A nanobody against a Micromonospora flavin reductase

The target was a flavin reductase from Micromonospora sp. NBC_01796, of which the sequence used may be only one domain. The binder was a nanobody of 118 residues, numbered here sequentially along its chain rather than by an antibody scheme. All structures and outcomes were computed rather than measured, with the effect of each replacement inferred from the predicted interface.

Target sequence: MRPTWRCRVCAADWPCGPARLALLAEFHRNRVALCLYLSAQYVRALEDLAEYAPNAPRENLYNRFIAWPPVPRR

Starting nanobody: QVQLVESGGGLVQAGGSLRLSCAASGSSDIIDVTGWYRQAPGKQRDFLAVISRKGVTFYADSVKGRFTISRDNAKNTAYLQMNSLKVEDTAVYYCAALLSLRDIKPYWGQGTQVTVSS

Co-folded model of the target and the binder:
Amino acid sequence: MRPTWRCRVCAADWPCGPARLALLAEFHRNRVALCLYLSAQYVRALEDLAEYAPNAPRENLYNRFIAWPPVPRR
Amino acid sequence: QVQLVESGGGLVQAGGSLRLSCAASGSSDIIDVTGWYRQAPGKQRDFLAVISRKGVTFYADSVKGRFTISRDNAKNTAYLQMNSLKVEDTAVYYCAALLSLRDIKPYWGQGTQVTVSS
């Protein structure tokens, strides 16, 4: 999805709903690996904004990339 | 083929500092993303920090301001500088890497023990 960070299938902002479901299934019971993968995409997106769109707003990127997975049961 | 080797762990007094290293071998290319995690006894493995190939970083709130991730691309090595250590930082510390944008599953190191005594 670099550098636009849009889903190739639905053109919504990645990770879209279907992409989120696919990621949860791919990393089933492996929250640690999911966290690494998402944090990697987050820092890559920050790189792309710095180079590609330096004046674009960055609000909600943390929620979009990092904070969306469901919280595990206590 | 690709192997990650952590080093630099050990015993340290509370308030002290340690620098961990994560050297990648068996890769012809520079590692794209490197991260650090830790696992304390009886707990799940927790995220600490991540650094991109170009040096963009992201930290867990619990360690922000005390820990610094860095990398040396010429050596294909990442570092975790840990300052103001607390007994609660006692854990096995692991590095993890994604080699390229297409990698979904990370490579993991073997872990290095860090023990902080009061």

The site was largely helical. It ran from a mostly nonpolar patch around target V32, L36 and Y37, past S39, A40 and V43, to the charged R44 and E47, with Y62 and I66 alongside. The nanobody met it with all three CDR loops and part of its framework. Each step modified the running best, initially the starting design.

The first step was V56A/L101P. Binder V56, in CDR2, rested against target V43, L46 and E47, and L101, in CDR3, against target R44. Following these replacements, the complex was predicted to be about equally stable, so the starting design stayed. Alanine no longer reached L46, and proline only grazed target R2 and R44. Neither original side chain seemed essential in this setting.

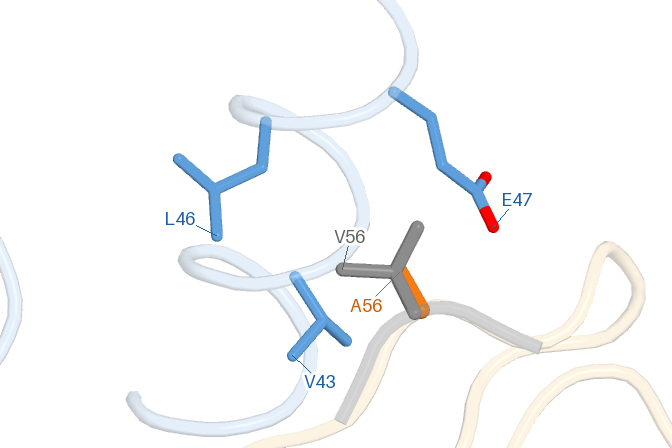
V56A near target V43, L46 and E47, with the old side chain gray, the new one orange and target residues blue. Throughout, dashed lines are the polar contacts of just the one model drawn; the text follows the consensus of the predictions, so the two can differ.

In D32Q/S100Y, the replaced residues both engaged target R44: D32 of CDR1 through a salt bridge, and S100 of CDR3 through a backbone hydrogen bond. The pair lowered predicted affinity and was dropped. The variant could not be placed on the target reliably. Removing the negative charge opposite R44 was a plausible cause, although this step could not separate the replacements.

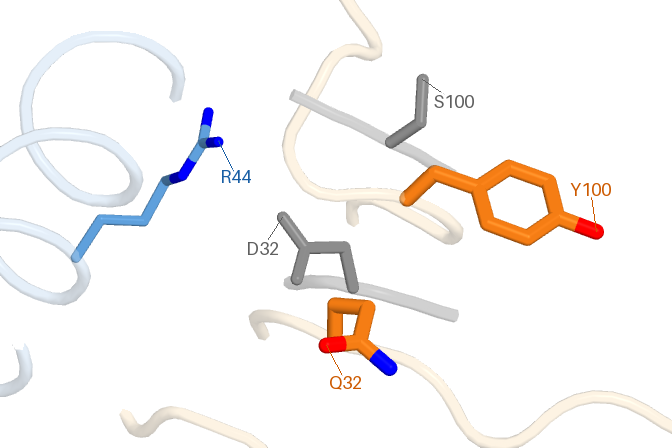
D32Q/S100Y beside target R44.

V56T put a hydroxyl in place of a methyl group on the valine touching target V43, L46 and E47. The variant was expected to bind on par with the running best and was not kept. Threonine preserved those contacts and hydrogen-bonded to E47, perhaps gaining no more than it cost to strip water from the polar groups.

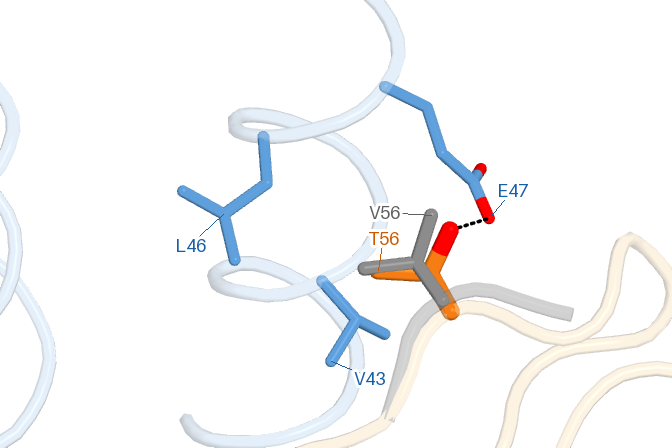
V56T among target V43, L46 and E47.

S100Y was then tried alone, at the serine whose backbone bond involved target R44. Between the variant and the running best, neither was the better predicted binder, and serine stayed. Tyrosine merely brushed R44, while binder L101 picked up a backbone hydrogen bond to it. This tolerance pointed to D32Q, alone or in combination, as the earlier liability.

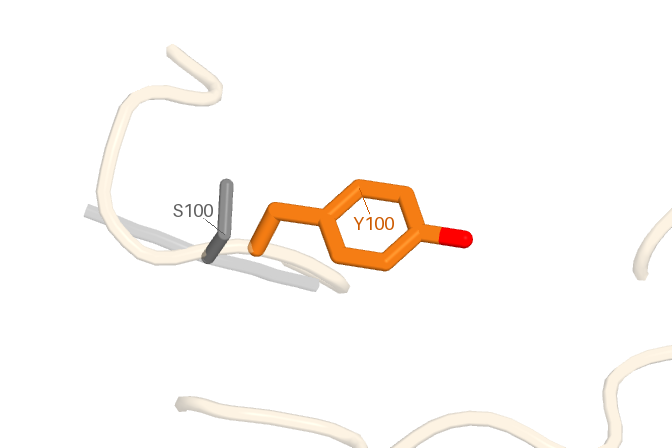
S100Y, with no target residue close enough to be drawn.

I104T/P106F altered the end of CDR3, where I104 lay against target F27 and Y37, and P106 against target A33 and L36. The calculations indicated that the pair favored complex formation, and it became the running best. T104 kept the isoleucine's partners and added a hydrogen bond to target E26, while F106 settled against target L36 and Y37. In the framework, binder Y37 lost its hold on target L36, but binder F47 reached that residue and R45 hydrogen-bonded to target N30. An aromatic ring plausibly covered the nonpolar patch better than proline, though the credit could not yet be divided.

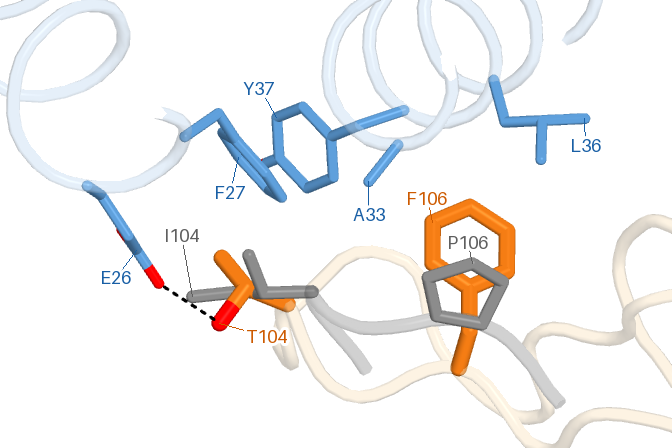
I104T/P106F with target E26, F27, A33, L36 and Y37.

V33A/L101S shortened two nonpolar side chains. V33, in CDR1, touched target A40 and R44, while L101 now lay against target A40, Q41 and R44, with a backbone hydrogen bond to Q41. With these replacements, engagement was predicted to be impaired, and they were discarded. Alanine scarcely reached A40 and serine made no lasting contact, probably leaving the middle of the helix less well covered.

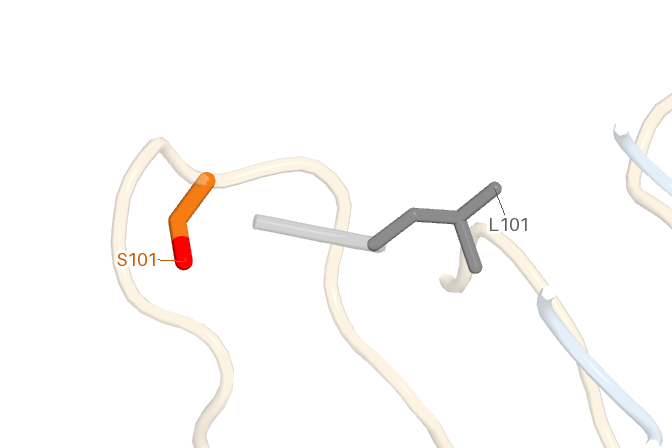
L101S, with the old binder laid onto the new pose and no target residue close enough to be drawn.

L101R put a long, positive side chain in place of the same leucine beside target A40, Q41 and R44. The resulting complex was computed to be more stable and became the running best. R101 formed salt bridges with target E47 and D48 and backbone hydrogen bonds with target R2 and R44. Binder D32 gained a salt bridge to R2, while T104 let go of target E26. The new charge pairs apparently outweighed the closeness of R101 to R2, and of D32 to E47.

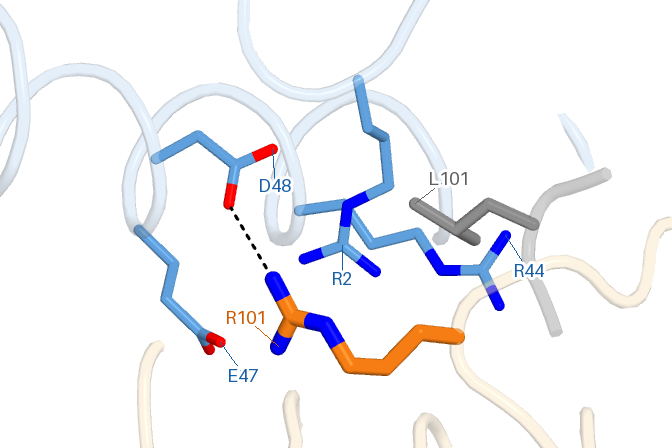
L101R with target R2, R44, E47 and D48, the old binder laid onto the new pose.

D32T/R53D replaced the aspartate now bridging target R2 and R44, along with a CDR2 arginine that skimmed target E47. Predicted affinity fell sharply, and the pair was rejected. T32 offered only a hydrogen bond to R44, D53 made no stable contact, and binder K54 lost its backbone bond to E47. The lost salt bridges were a likely cause, but a new negative charge near E47 may also have mattered.

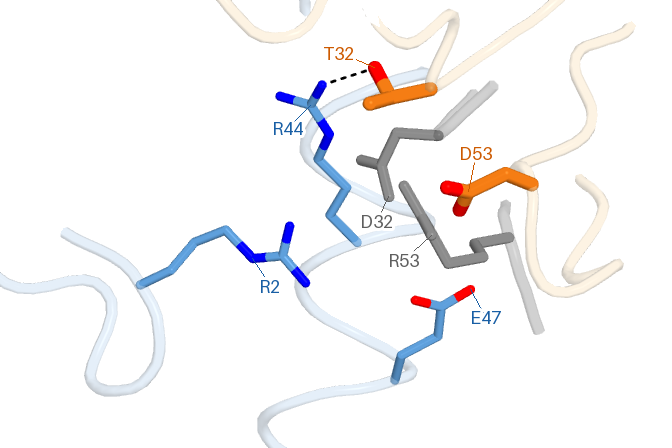
D32T/R53D with target R2, R44 and E47.

T57I changed a CDR2 residue in marginal contact with target V43. The variant was expected to bind about as well as the running best and was set aside. Isoleucine came no more firmly against V43, suggesting a peripheral position.

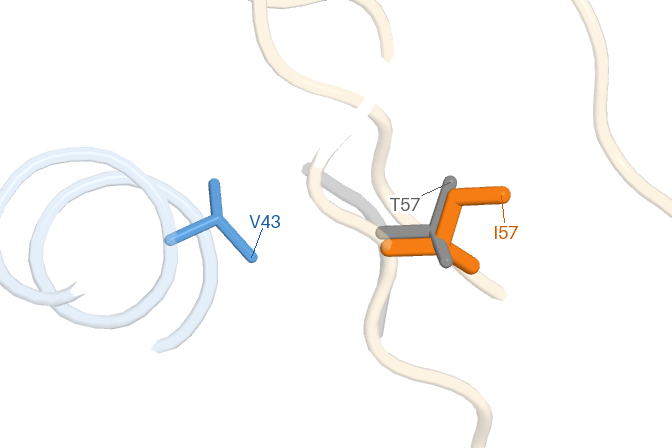
T57I near target V43.

In S52N/R101Y, the original serine touched target V43 and hydrogen-bonded to target E47, while the arginine paired with E47 and D48. Of the two designs, the running best was the better predicted binder and was retained. N52 lost the hydrogen bond, and Y101 leaned on target R2 and R44 without salt bridges. Binder D32 also parted from R2. Either replacement could have contributed, since both withdrew a partner from E47.

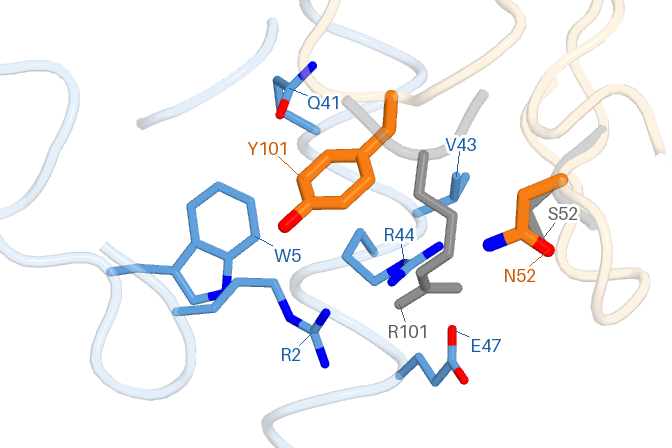
S52N/R101Y with target R2, V43, R44 and E47, the old binder laid onto the new pose.

V56W/R101Q enlarged the valine against target V43, L46 and E47 and neutralized the arginine bridging E47 and D48. The calculations found the pair roughly neutral toward complex formation, and it was not adopted. W56 traded V43 for target A50, Q101 only grazed target R2 and R44, and binder R53 gained a backbone bond to E47. The salt bridges of R101 thus seemed dispensable here, possibly because the other new contacts compensated.

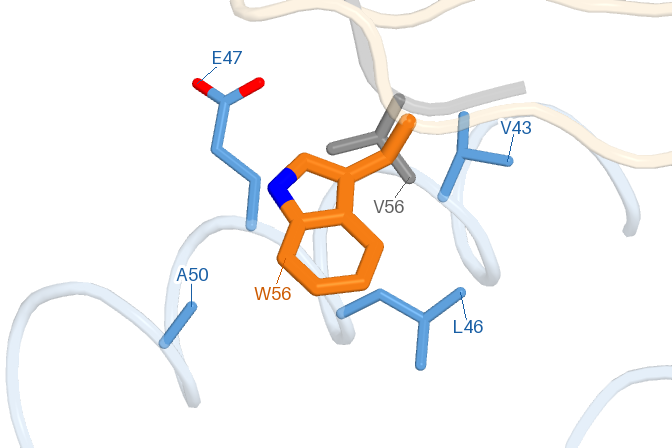
V56W with target V43, L46, E47 and A50.

V56H placed a smaller, more polar ring at that valine beside target V43, L46 and E47. Engagement was predicted to be preserved, and valine stayed. Histidine kept L46 and E47 but left V43, and binder R53 again bonded to E47. The position appeared open enough to accept a ring.

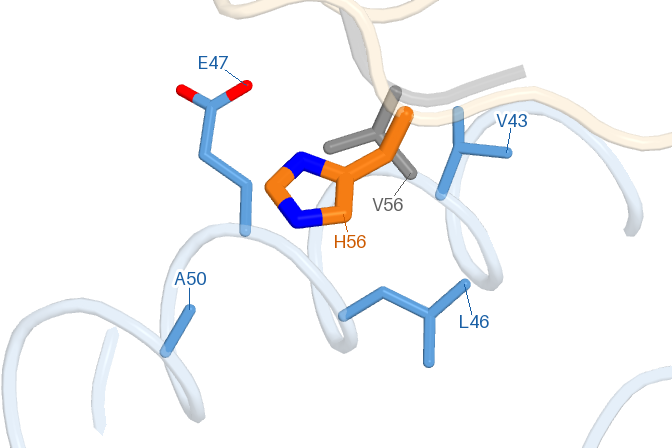
V56H with target V43, L46, E47 and A50.

V50Y enlarged a CDR2 valine seated against target S39 and V43. Following this replacement, the complex was predicted to be far less stable, and the variant was dropped. No dependable binding arrangement emerged. Most likely, tyrosine did not fit where the nanobody lay so close to the helix.

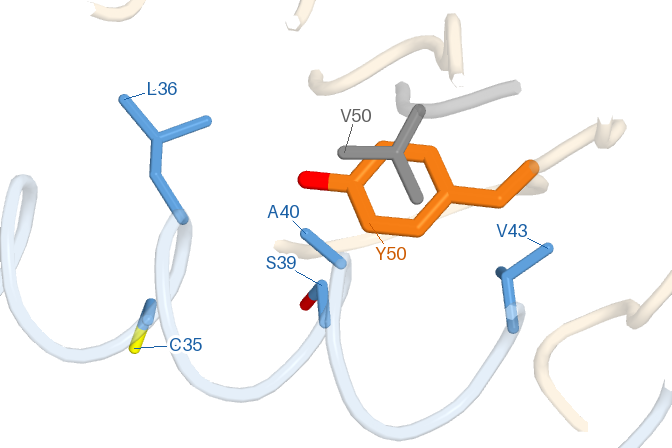
V50Y with target C35, L36, S39, A40 and V43.

K105H replaced a CDR3 lysine that had no persistent contact with the target. It left predicted affinity essentially unchanged and was not carried forward. Histidine only brushed target E26, consistent with a position mostly outside the interface.

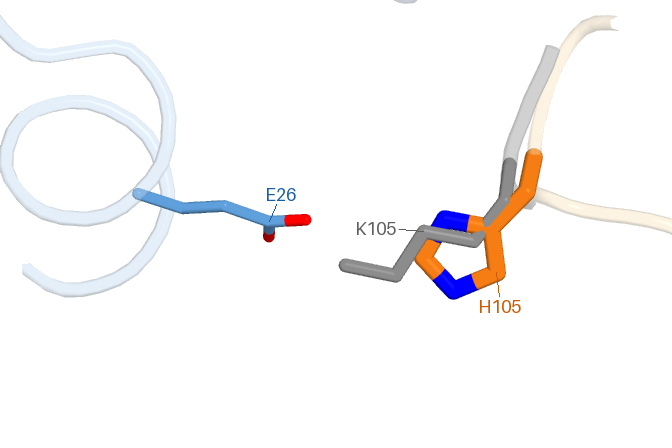
K105H near target E26.

V56T returned, now on the design carrying T104, F106 and R101, where the valine still touched target V43, L46 and E47. This variant was expected to bind more weakly than the running best and was discarded. Threonine again hydrogen-bonded to E47 but lost L46, and binder D32 lost its bridge to target R2. The earlier neutral result suggested a dependence on context, perhaps because the hydroxyl now disturbed the charge network around E47.

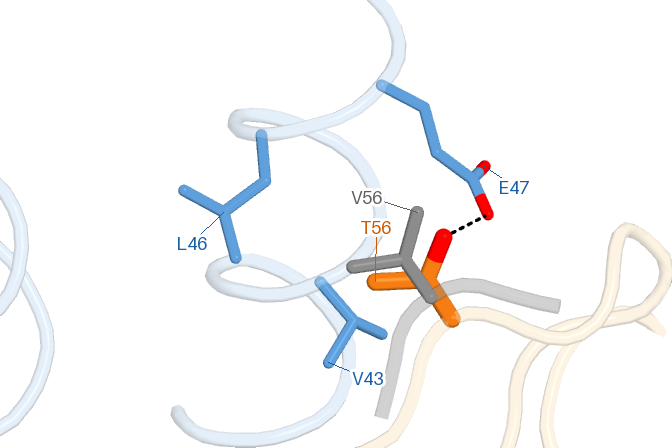
V56T beside target V43, L46 and E47.

F58Y/R101F added a hydroxyl to the CDR2 ring lying against target S39, Y42, Y62 and I66, and removed the arginine paired with target E47 and D48. The running best was predicted to be the better binder of the two and stayed. Y58 kept the same neighbors, whereas F101 turned to target Q41 and R44, and the bridge from binder D32 to target R2 disappeared. This resembled the Y101 variant and cast suspicion on aromatics at 101, although neither was tested alone.

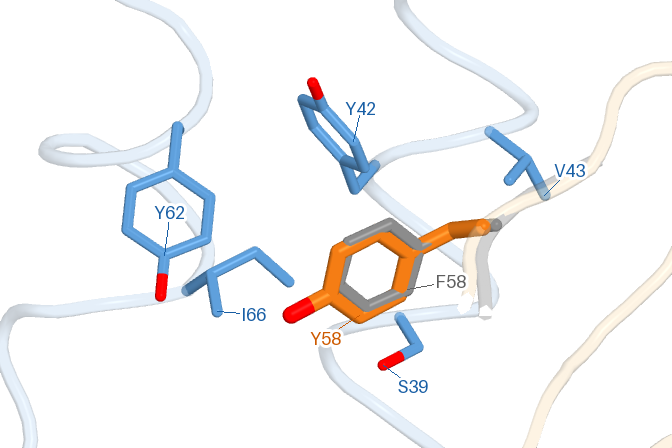
F58Y with target S39, Y42, V43, Y62 and I66.

V56T/F106P changed the valine against target V43, L46 and E47 and restored proline where phenylalanine covered target L36 and Y37. The calculations indicated that this strongly disfavored complex formation, and it was rejected. T56 bonded to E47, while P106 returned to target A33 and L36, abandoning target Y37. Because the decline exceeded that of V56T alone, losing the ring probably added to it.

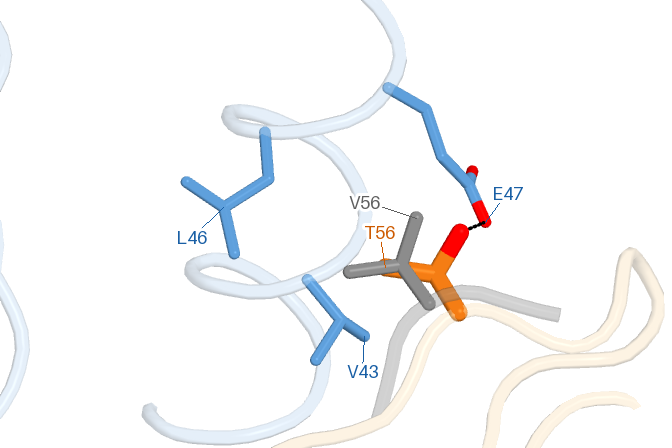
V56T with target V43, L46 and E47.

S52P/F106Y altered the serine bonded to target E47 and the ring against target L36 and Y37. Engagement was predicted to be severely impaired, and neither replacement was kept. The variant had no reliable placement on the target. Proline might have distorted CDR2 besides removing the hydrogen bond, or the tyrosine hydroxyl might have fitted poorly.

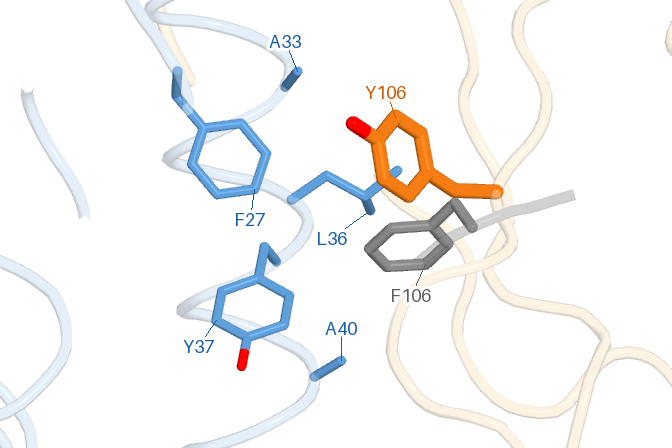
F106Y with target F27, A33, L36, Y37 and A40.

F106H changed only the phenylalanine against target L36 and Y37. The complex was computed to be much less stable, so phenylalanine stayed. Like proline, histidine touched target A33 and L36 but missed target Y37, and binder D32 again lost target R2. This single replacement suggested that the patch needed a large nonpolar ring.

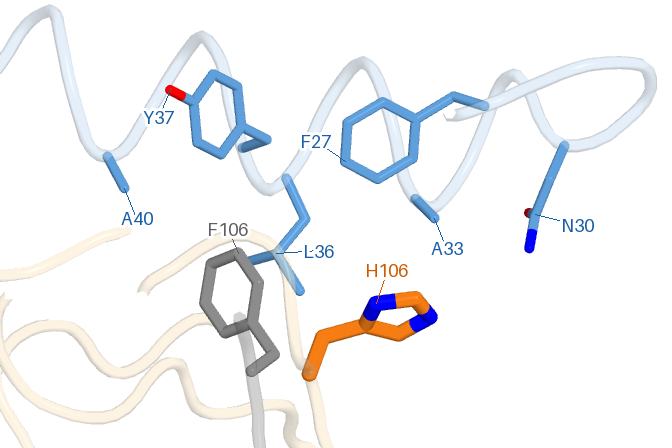
F106H with target F27, N30, A33, L36, Y37 and A40.

The best design overall therefore carried L101R/I104T/P106F. It was predicted to bind far better than the starting nanobody, with moderate confidence in its modelled interface.

Final nanobody: QVQLVESGGGLVQAGGSLRLSCAASGSSDIIDVTGWYRQAPGKQRDFLAVISRKGVTFYADSVKGRFTISRDNAKNTAYLQMNSLKVEDTAVYYCAALLSRRDTKFYWGQGTQVTVSS

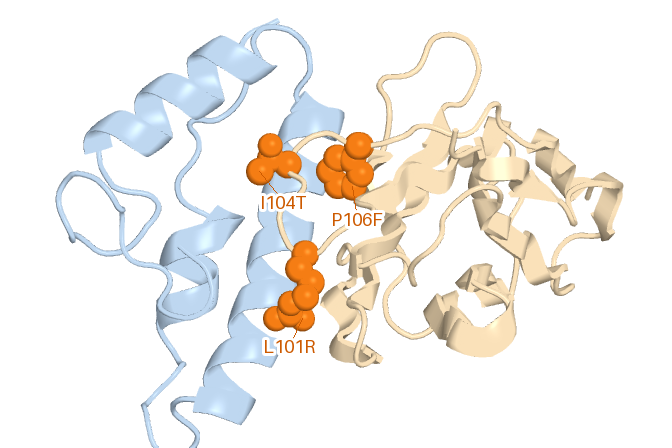
The whole final complex, with the target pale blue, the binder pale orange and the side chains that differ from the start as orange spheres.

For this target, the predictions favor a binder that covers the nonpolar end of the site and complements the charges at the other. They favor phenylalanine at binder position 106 against target L36 and Y37, compact valine at 50 against target S39 and V43, and arginine at 101 toward target E47 and D48, although glutamine was tolerated there alongside W56. On evidence from paired replacements, they also favor aspartate at 32 facing target R2 and R44, valine at 33 against target A40, and serine at 52 bonded to target E47. Binder positions 57, 100 and 105 accepted the replacements tried, and 56 accepted rings, but threonine at 56 was unfavorable in the improved design. The changes to avoid most firmly are tyrosine at 50 and histidine or proline at 106, with lesser evidence against neutralizing 32 or placing an aromatic at 101.